Student: A tryptophan sits in a loop at the binding site of this target, a polyketide cyclase/dehydrase. A 63-residue minibinder is the first parent sequence.

Target: MPTESRHLTVSIERPADRVYAYVRDPAHLPEWAAGLAAGIRRERGEWVADSPMGRVLVRFVPVNEYGVLDHDVVLPDGTTTTNPVRVLADGADSEVVFTLRRQPGTTDEAFAADAEAITADLATLKRVLEAD

Binder: MEFSEAYKEIARKLAREKIKKYPDKSDDEIAKIMLKEKGLESGFLGLSKLFRQLFSEVLKELR

The predicted pose of the binder on its target:
Amino acid sequence: MPTESRHLTVSIERPADRVYAYVRDPAHLPEWAAGLAAGIRRERGEWVADSPMGRVLVRFVPVNEYGVLDHDVVLPDGTTTTNPVRVLADGADSEVVFTLRRQPGTTDEAFAADAEAITADLATLKRVLEAD
Amino acid sequence: MEFSEAYKEIARKLAREKIKKYPDKSDDEIAKIMLKEKGLESGFLGLSKLFRQLFSEVLKELR
Repeated sequence: MPTESRHLTVSIERPADRVYAYVRDPAHLPEWAAGLAAGIRRERGEWVADSPMGRVLVRFVPVNEYGVLDHDVVLPDGTTTTNPVRVLADGADSEVVFTLRRQPGTTDEAFAADAEAITADLATLKRVLEAD
Repeated sequence: MEFSEAYKEIARKLAREKIKKYPDKSDDEIAKIMLKEKGLESGFLGLSKLFRQLFSEVLKELR
């Protein structure tokens, strides 16, 4: 059976290359992604955030021209989750797509809660980018 | 997704405390409370998702 997914989107009234550049830079994450009050910093070529789950690494795929913003989040024990993300051009504007996949054993309520958290972060991203 | 035994042991300790504190709440309700308390509500990085997976795994062992 294929993995159940939700594609969570936001439209942003800014050019795709600007949205890409902003999201691609992990230093901006505390400005729009919830839960990074302690911030994020670069250490030995890695982007590191201290969290209640410990010291986590954030790794984006290499810089590319296809709007791919897939990233891994790595826990101290090496446990890794991958978040597929795309920035799509829409003329002079953009659409950001986050693909949330249901993990084995996740209840409907938990899956919906994860989707709501992502949608809230995407709404904040839109607000921040459109304010400047 | 496979968490280390050391990581799961820390989570088990927390889970026992929360089950005792909230005997009438579901596992999902307890996880929601803990995510708020810990400031792990981030959707984009998936920290809330990772925490739910860890917590769910250890709660199955305790129930």

Tutor: That is the target's Trp32. All structures and binding effects here are computed, not measured. Edited residues belong to the binder, and their contact partners to the target.

Student: Lys38 touches Pro52, Phe44 fills a pocket including Trp32 and Phe98, and Leu45 contacts Leu36, Val58 and Val73. Are K38E, F44H and L45Y together favourable?

Tutor: No, predicted binding is far worse, with no reliable placement of the binder. More polar rings may suit these greasy surfaces poorly, though no edit is isolated.

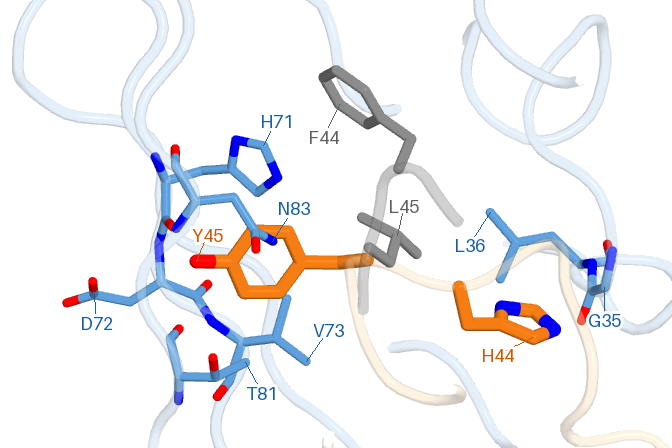
F44H and L45Y, overlaid on the parent's pose near target Leu36, His71 and Val73, with old side chains gray, new ones orange and target residues blue. These views use one predicted model apiece and draw its polar contacts as dashes; the discussion ignores those that don't recur across predictions.

Student: Ser4 hydrogen-bonds to Asp77, Phe44 occupies its pocket, and Gln53 touches Gln103. Do S4P, F44I and Q53K enhance binding?

Tutor: No, modelled binding is diminished. Pro4 loses the Asp77 hydrogen bonds, Ile44 reaches fewer pocket residues, and Lys53 finds no lasting partner. Any of these could contribute.

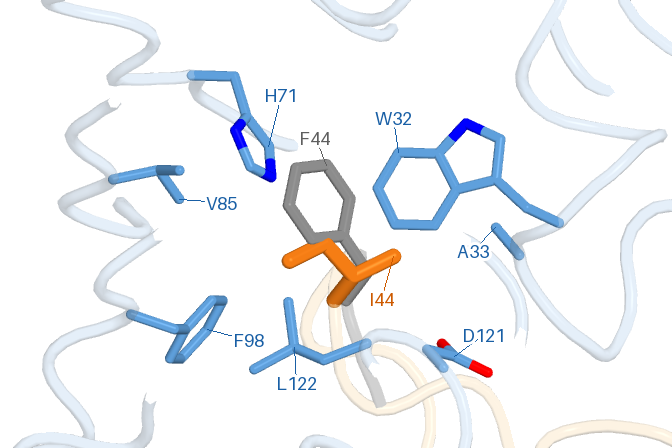
F44I among target Trp32, Ala33 and Phe98.

Student: Leu45 meets Leu36, Val58 and Val73, Gly46 grazes Asn83, and Phe51 rests on Met53. Do L45A, G46P and F51R improve recognition?

Tutor: No, predicted recognition worsens greatly, and no dependable pose emerges. Lost hydrophobic packing or a stiffened loop could be responsible.

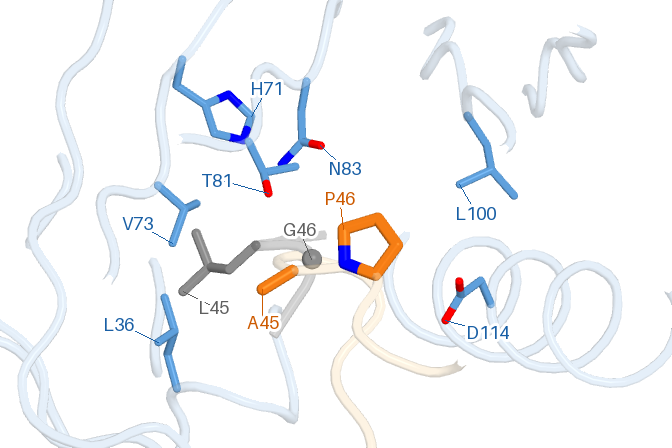
L45A and G46P near target Leu36, Val73 and Asn83.

Student: Tyr7 hydrogen-bonds to Met53's backbone and also touches Leu75, Pro76 and Asp77. Is Y7L favourable?

Tutor: Yes, it is predicted to be favourable, and this mutant becomes the parent sequence. Leu7 keeps only Leu75 and Asp77, while binder Phe44 gains Val23 and Phe60. Perhaps the smaller side chain lets the binder seat differently.

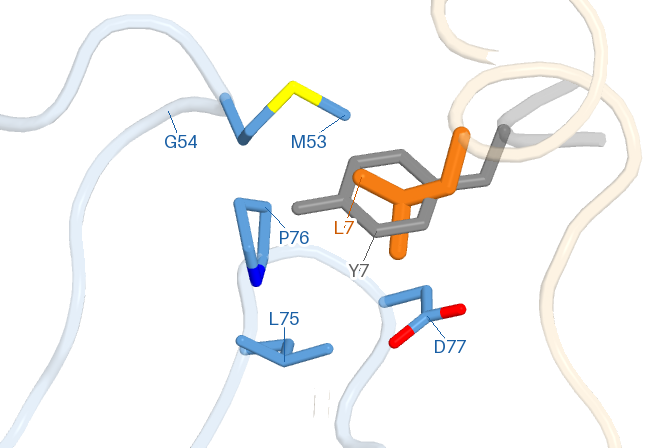
Y7L beside target Met53, Leu75 and Asp77.

Student: Asp28 hydrogen-bonds to Thr107, and Leu50 lies against Leu75 and Thr81. Do D28F and L50M enhance binding?

Tutor: Yes, computed binding is enhanced, and both carry forward. Phe28 covers Glu109, Ala110 and Ala113, while Met50 adds Val73. Removing a negative charge near Glu109 may help, as may methionine's reach.

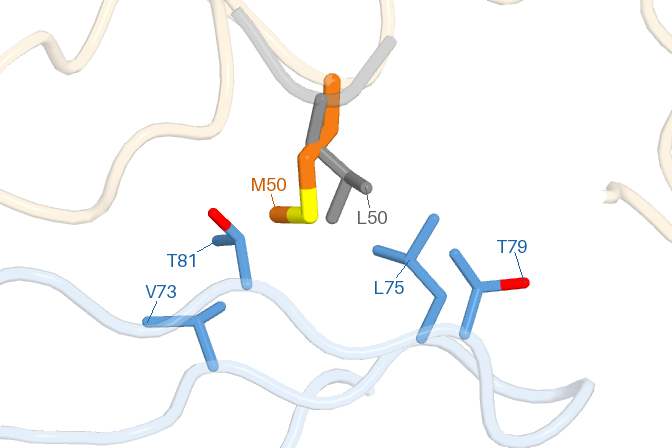
L50M against target Val73, Leu75 and Thr81.

Student: Phe28 covers that helical patch, Gly39 brushes Gly35, and Leu47 touches Val56. Do F28Y, G39L and L47F improve recognition?

Tutor: No, predicted recognition worsens. Phe47 adds Val73 and Leu39 gains nothing, while Tyr28 keeps only Glu109. Losing the two alanines is a plausible cause.

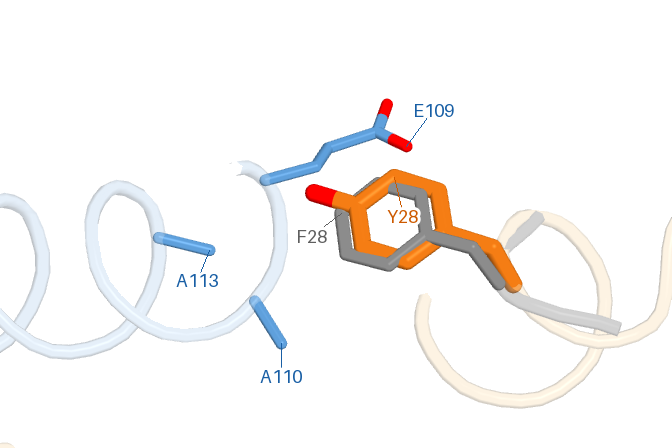
F28Y near target Glu109, Ala110 and Ala113.

Student: Leu45 contacts Leu29, Leu36, Val58 and Val73, Phe51 meets Met53 and Leu75, and Gln53 touches Gln103. Are L45V, F51D and Q53K favourable?

Tutor: No, the prediction is strongly unfavourable. Val45 loses Leu29, Val58 and a backbone hydrogen bond to Asn83, while Asp51 and Lys53 hardly reach the target. Shortening one hydrophobic side chain and charging another probably weakens packing.

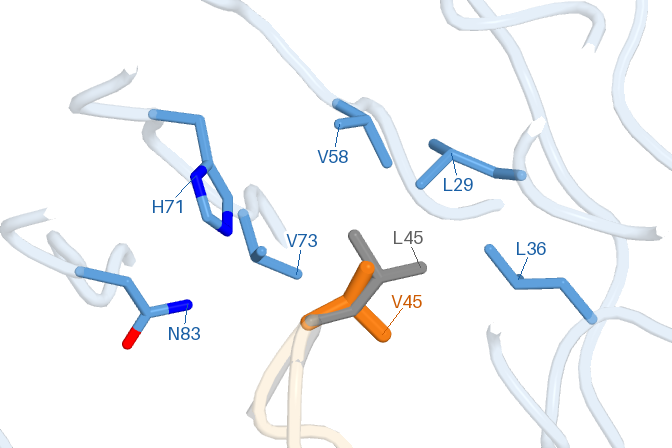
L45V among target Leu29, Leu36, Val58 and Val73.

Student: Lys49 hydrogen-bonds to Thr81 and lies against Asp114. Does K49Q enhance binding?

Tutor: No, modelled binding is diminished. Gln49 trades Thr81 for a hydrogen bond to Arg101's backbone and contact with Gln103. Losing the positive charge near Asp114 may be costly in this setting.

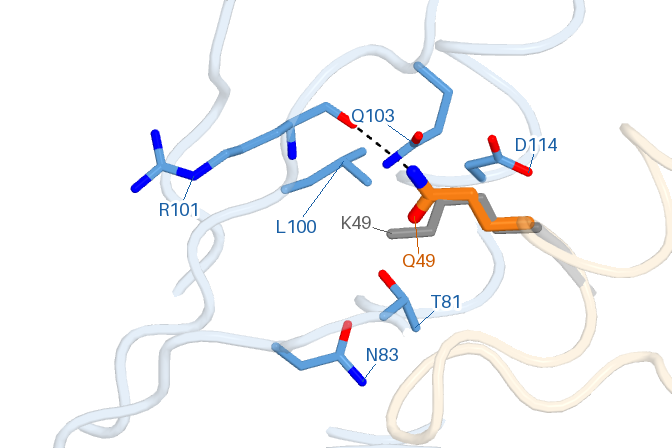
K49Q near target Thr81, Arg101 and Asp114.

Student: Leu47 touches Val56. Does L47W improve recognition?

Tutor: No, predicted recognition is essentially unaffected, so leucine stays. Trp47 adds Gly35, Leu36, Ala49 and Val73, but binder Ser42 and Gly43 lose their hydrogen bonds to Asp121. Gains and losses may cancel.

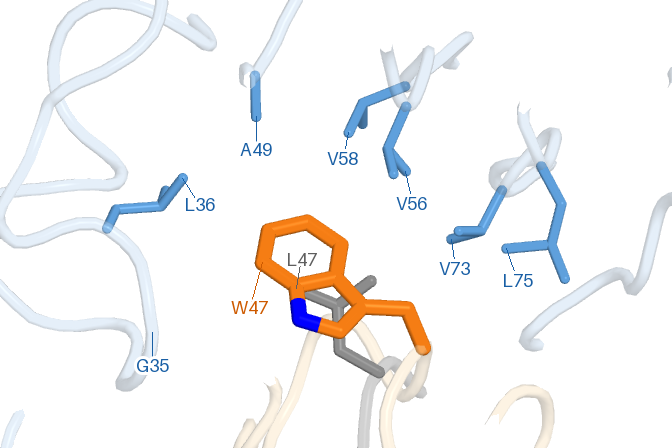
L47W beside target Leu36, Ala49 and Val56.

Student: Phe28 covers Glu109, Ala110 and Ala113, and Met50 contacts Val73, Leu75 and Thr81. Are F28H and M50L favourable?

Tutor: No, they are predicted to be unfavourable. His28 loses both alanines and Leu50 loses Val73, so reduced nonpolar contact at either spot could explain it.

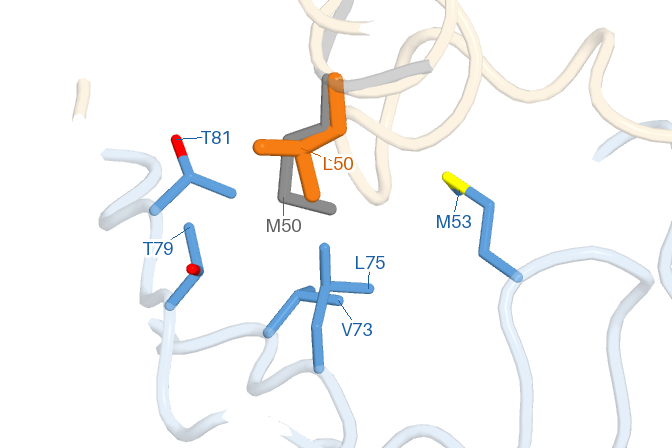
M50L near target Val73, Leu75 and Thr81.

Student: Ile10 rests on Met53, Lys49 meets Thr81 and Asp114, and Gln53 touches Gln103. Do I10E, K49Q and Q53H enhance binding?

Tutor: Yes, computed binding is enhanced, and all three join the parent sequence. Gln49 now lies against Asp114 and Ile118, while Glu10 and His53 only skim the target. K49Q alone fares worse, so context seems to matter, but the contacts leave the gain unexplained.

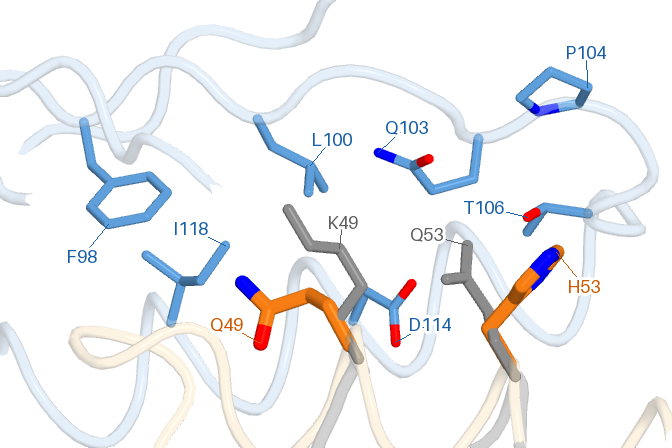
K49Q and Q53H near target Gln103, Asp114 and Ile118.

Student: Phe3 lies on Leu75 and Thr79, and Gly43's backbone hydrogen-bonds to Asp121. Do F3A and G43F improve recognition?

Tutor: No, predicted recognition worsens sharply. The binder shifts, with Ala3 just grazing Pro76 and Phe43 meeting Gly35 and Ser51. The loop may lack room for a ring, and the amino terminus also loses its hold on Thr79.

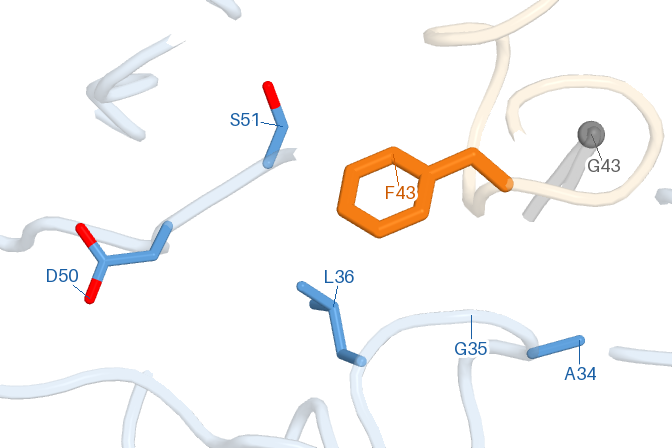
G43F near target Gly35 and Ser51, with the old binder overlaid on the new pose.

Student: Glu10 brushes Met53, and Ser42 hydrogen-bonds to Asp121. Are E10M and S42D favourable?

Tutor: No, they are modelled as very unfavourable. Met10 only grazes Pro52, Asp42 loses the hydrogen bond, and binder Phe44 loses Val23, Phe60 and its bond to His71. Repulsion between Asp42 and target Asp121 may unsettle the loop.

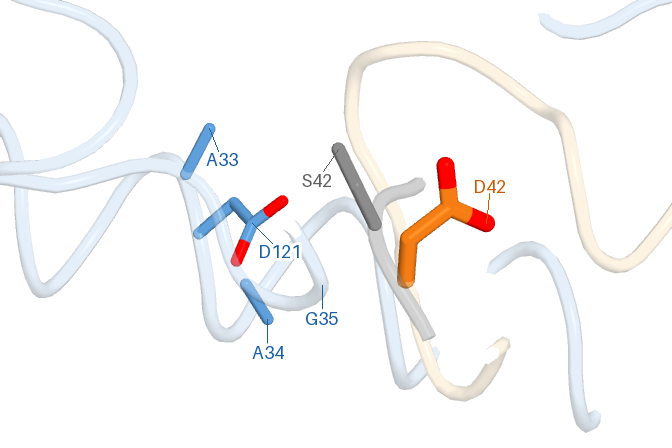
S42D near target Ala34, Gly35 and Asp121.

Student: Lys38 touches Pro52. Does K38L enhance binding?

Tutor: Yes, predicted binding is enhanced, and the edit is kept. Leu38 contacts both Pro52 and Met53, a nonpolar pair that probably suits leucine better than charged lysine.

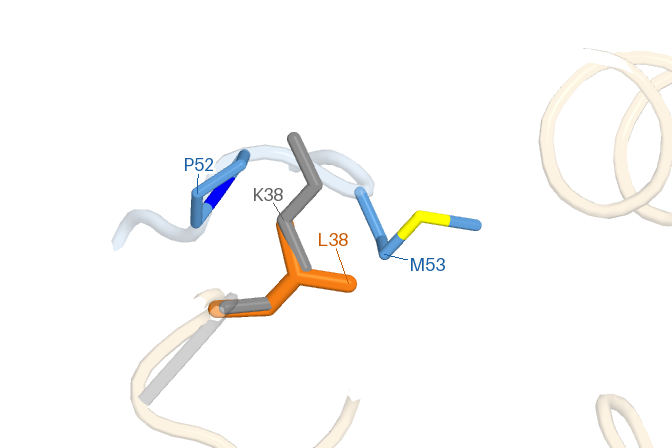
K38L against target Pro52 and Met53.

Student: Ser4 hydrogen-bonds to Asp77, Phe28 covers Glu109 and Ala113, and Phe55 touches Met53. Do S4N, F28I and F55W improve recognition?

Tutor: No, computed recognition is much worse. Asn4 and Trp55 make no persistent contact, and Ile28 keeps only Glu109. With three patches disturbed, the cost cannot be assigned to one.

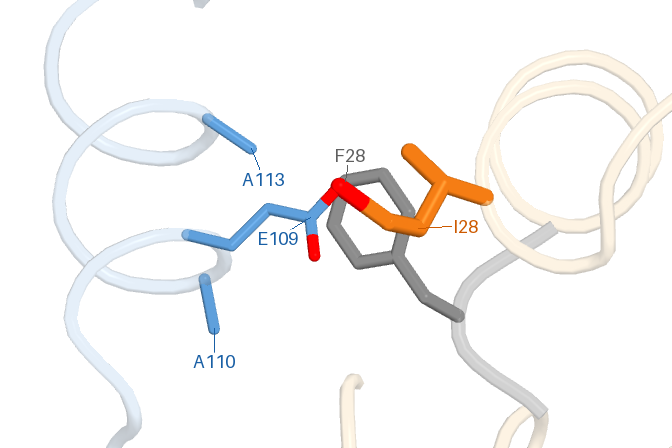
F28I near target Glu109 and Ala113.

Student: Arg52 forms a salt bridge with Asp114 and lies against Ala110 and Ala113. Is R52P favourable?

Tutor: No, it is predicted to be highly unfavourable. Pro52 on the binder holds none of those contacts. Beyond removing the salt bridge, proline probably distorts the binder's third helix.

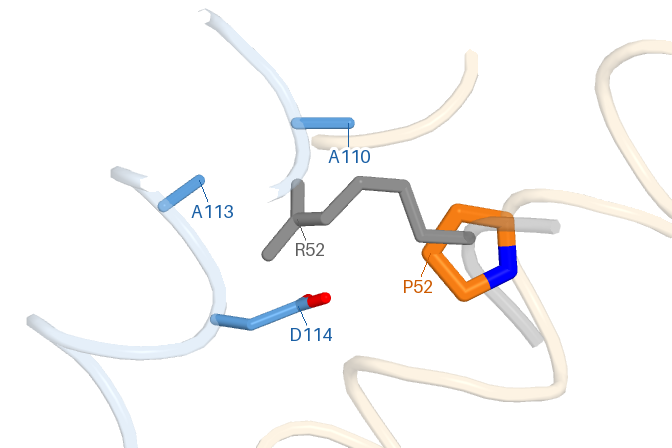
R52P near target Ala110, Ala113 and Asp114.

Student: Glu10 now rests on Met53. Does E10A enhance binding?

Tutor: No, modelled binding is essentially unaltered, so glutamate stays. Ala10 scarcely reaches Met53, suggesting that this contact contributes little.

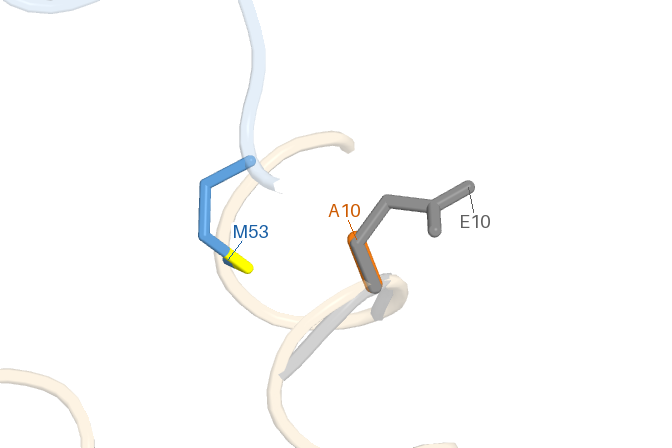
E10A beside target Met53.

Student: Gly39 brushes Gly35. Does G39H improve recognition?

Tutor: No, predicted recognition is about the same, and glycine stays. His39 settles against Gly35, apparently too small a contact to matter.

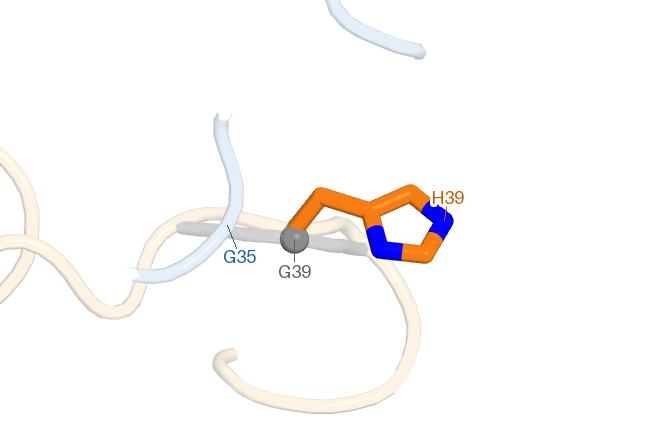
G39H beside target Gly35.

Student: Which design is best overall?

Tutor: The one carrying Y7L, I10E, D28F, K38L, K49Q, L50M and Q53H. Its interface is modelled with confidence, and its predicted binding is far better than the starting design's.

Final binder: MEFSEALKEEARKLAREKIKKYPDKSDFEIAKIMLKELGLESGFLGLSQMFRHLFSEVLKELR

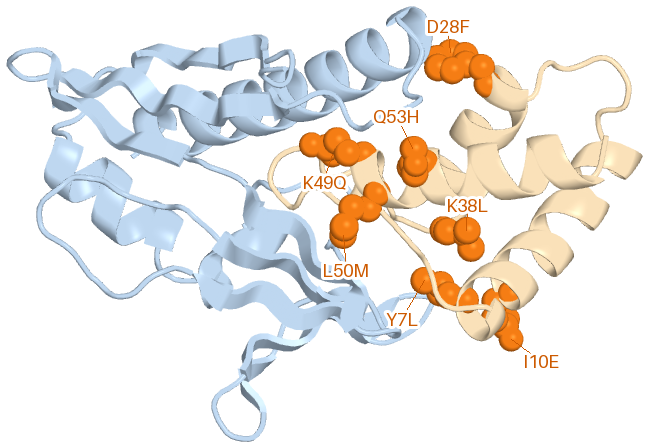
The final complex, with the target pale blue, the binder pale orange and changed side chains as orange spheres.

Student: What does this target want from a binder?

Tutor: The predictions favour a central loop with Phe44 in the pocket around Trp32 and Phe98, and Leu45 against Leu29, Leu36 and Val58. That loop's backbone hydrogen-bonds to His71, Asn83 and Asp121, with small, uncharged Ser42 and Gly43 beside the aspartate.

Around it, they favour nonpolar side chains on the binder: Leu38, Phe51 and Phe55 on target Met53, Phe3 and Met50 on Leu75, and Phe28 on Ala113, plus leucine over tyrosine at position 7. The main polar anchors are binder Arg52 with Asp114 and binder Ser4 with Asp77. Binder positions 10, 39 and 47 tolerate some change.

The models argue against proline at 52 and, less certainly because those edits come in groups, against smaller or more polar residues at 44, 45 and 51, an acid at 42 and bulk at 43.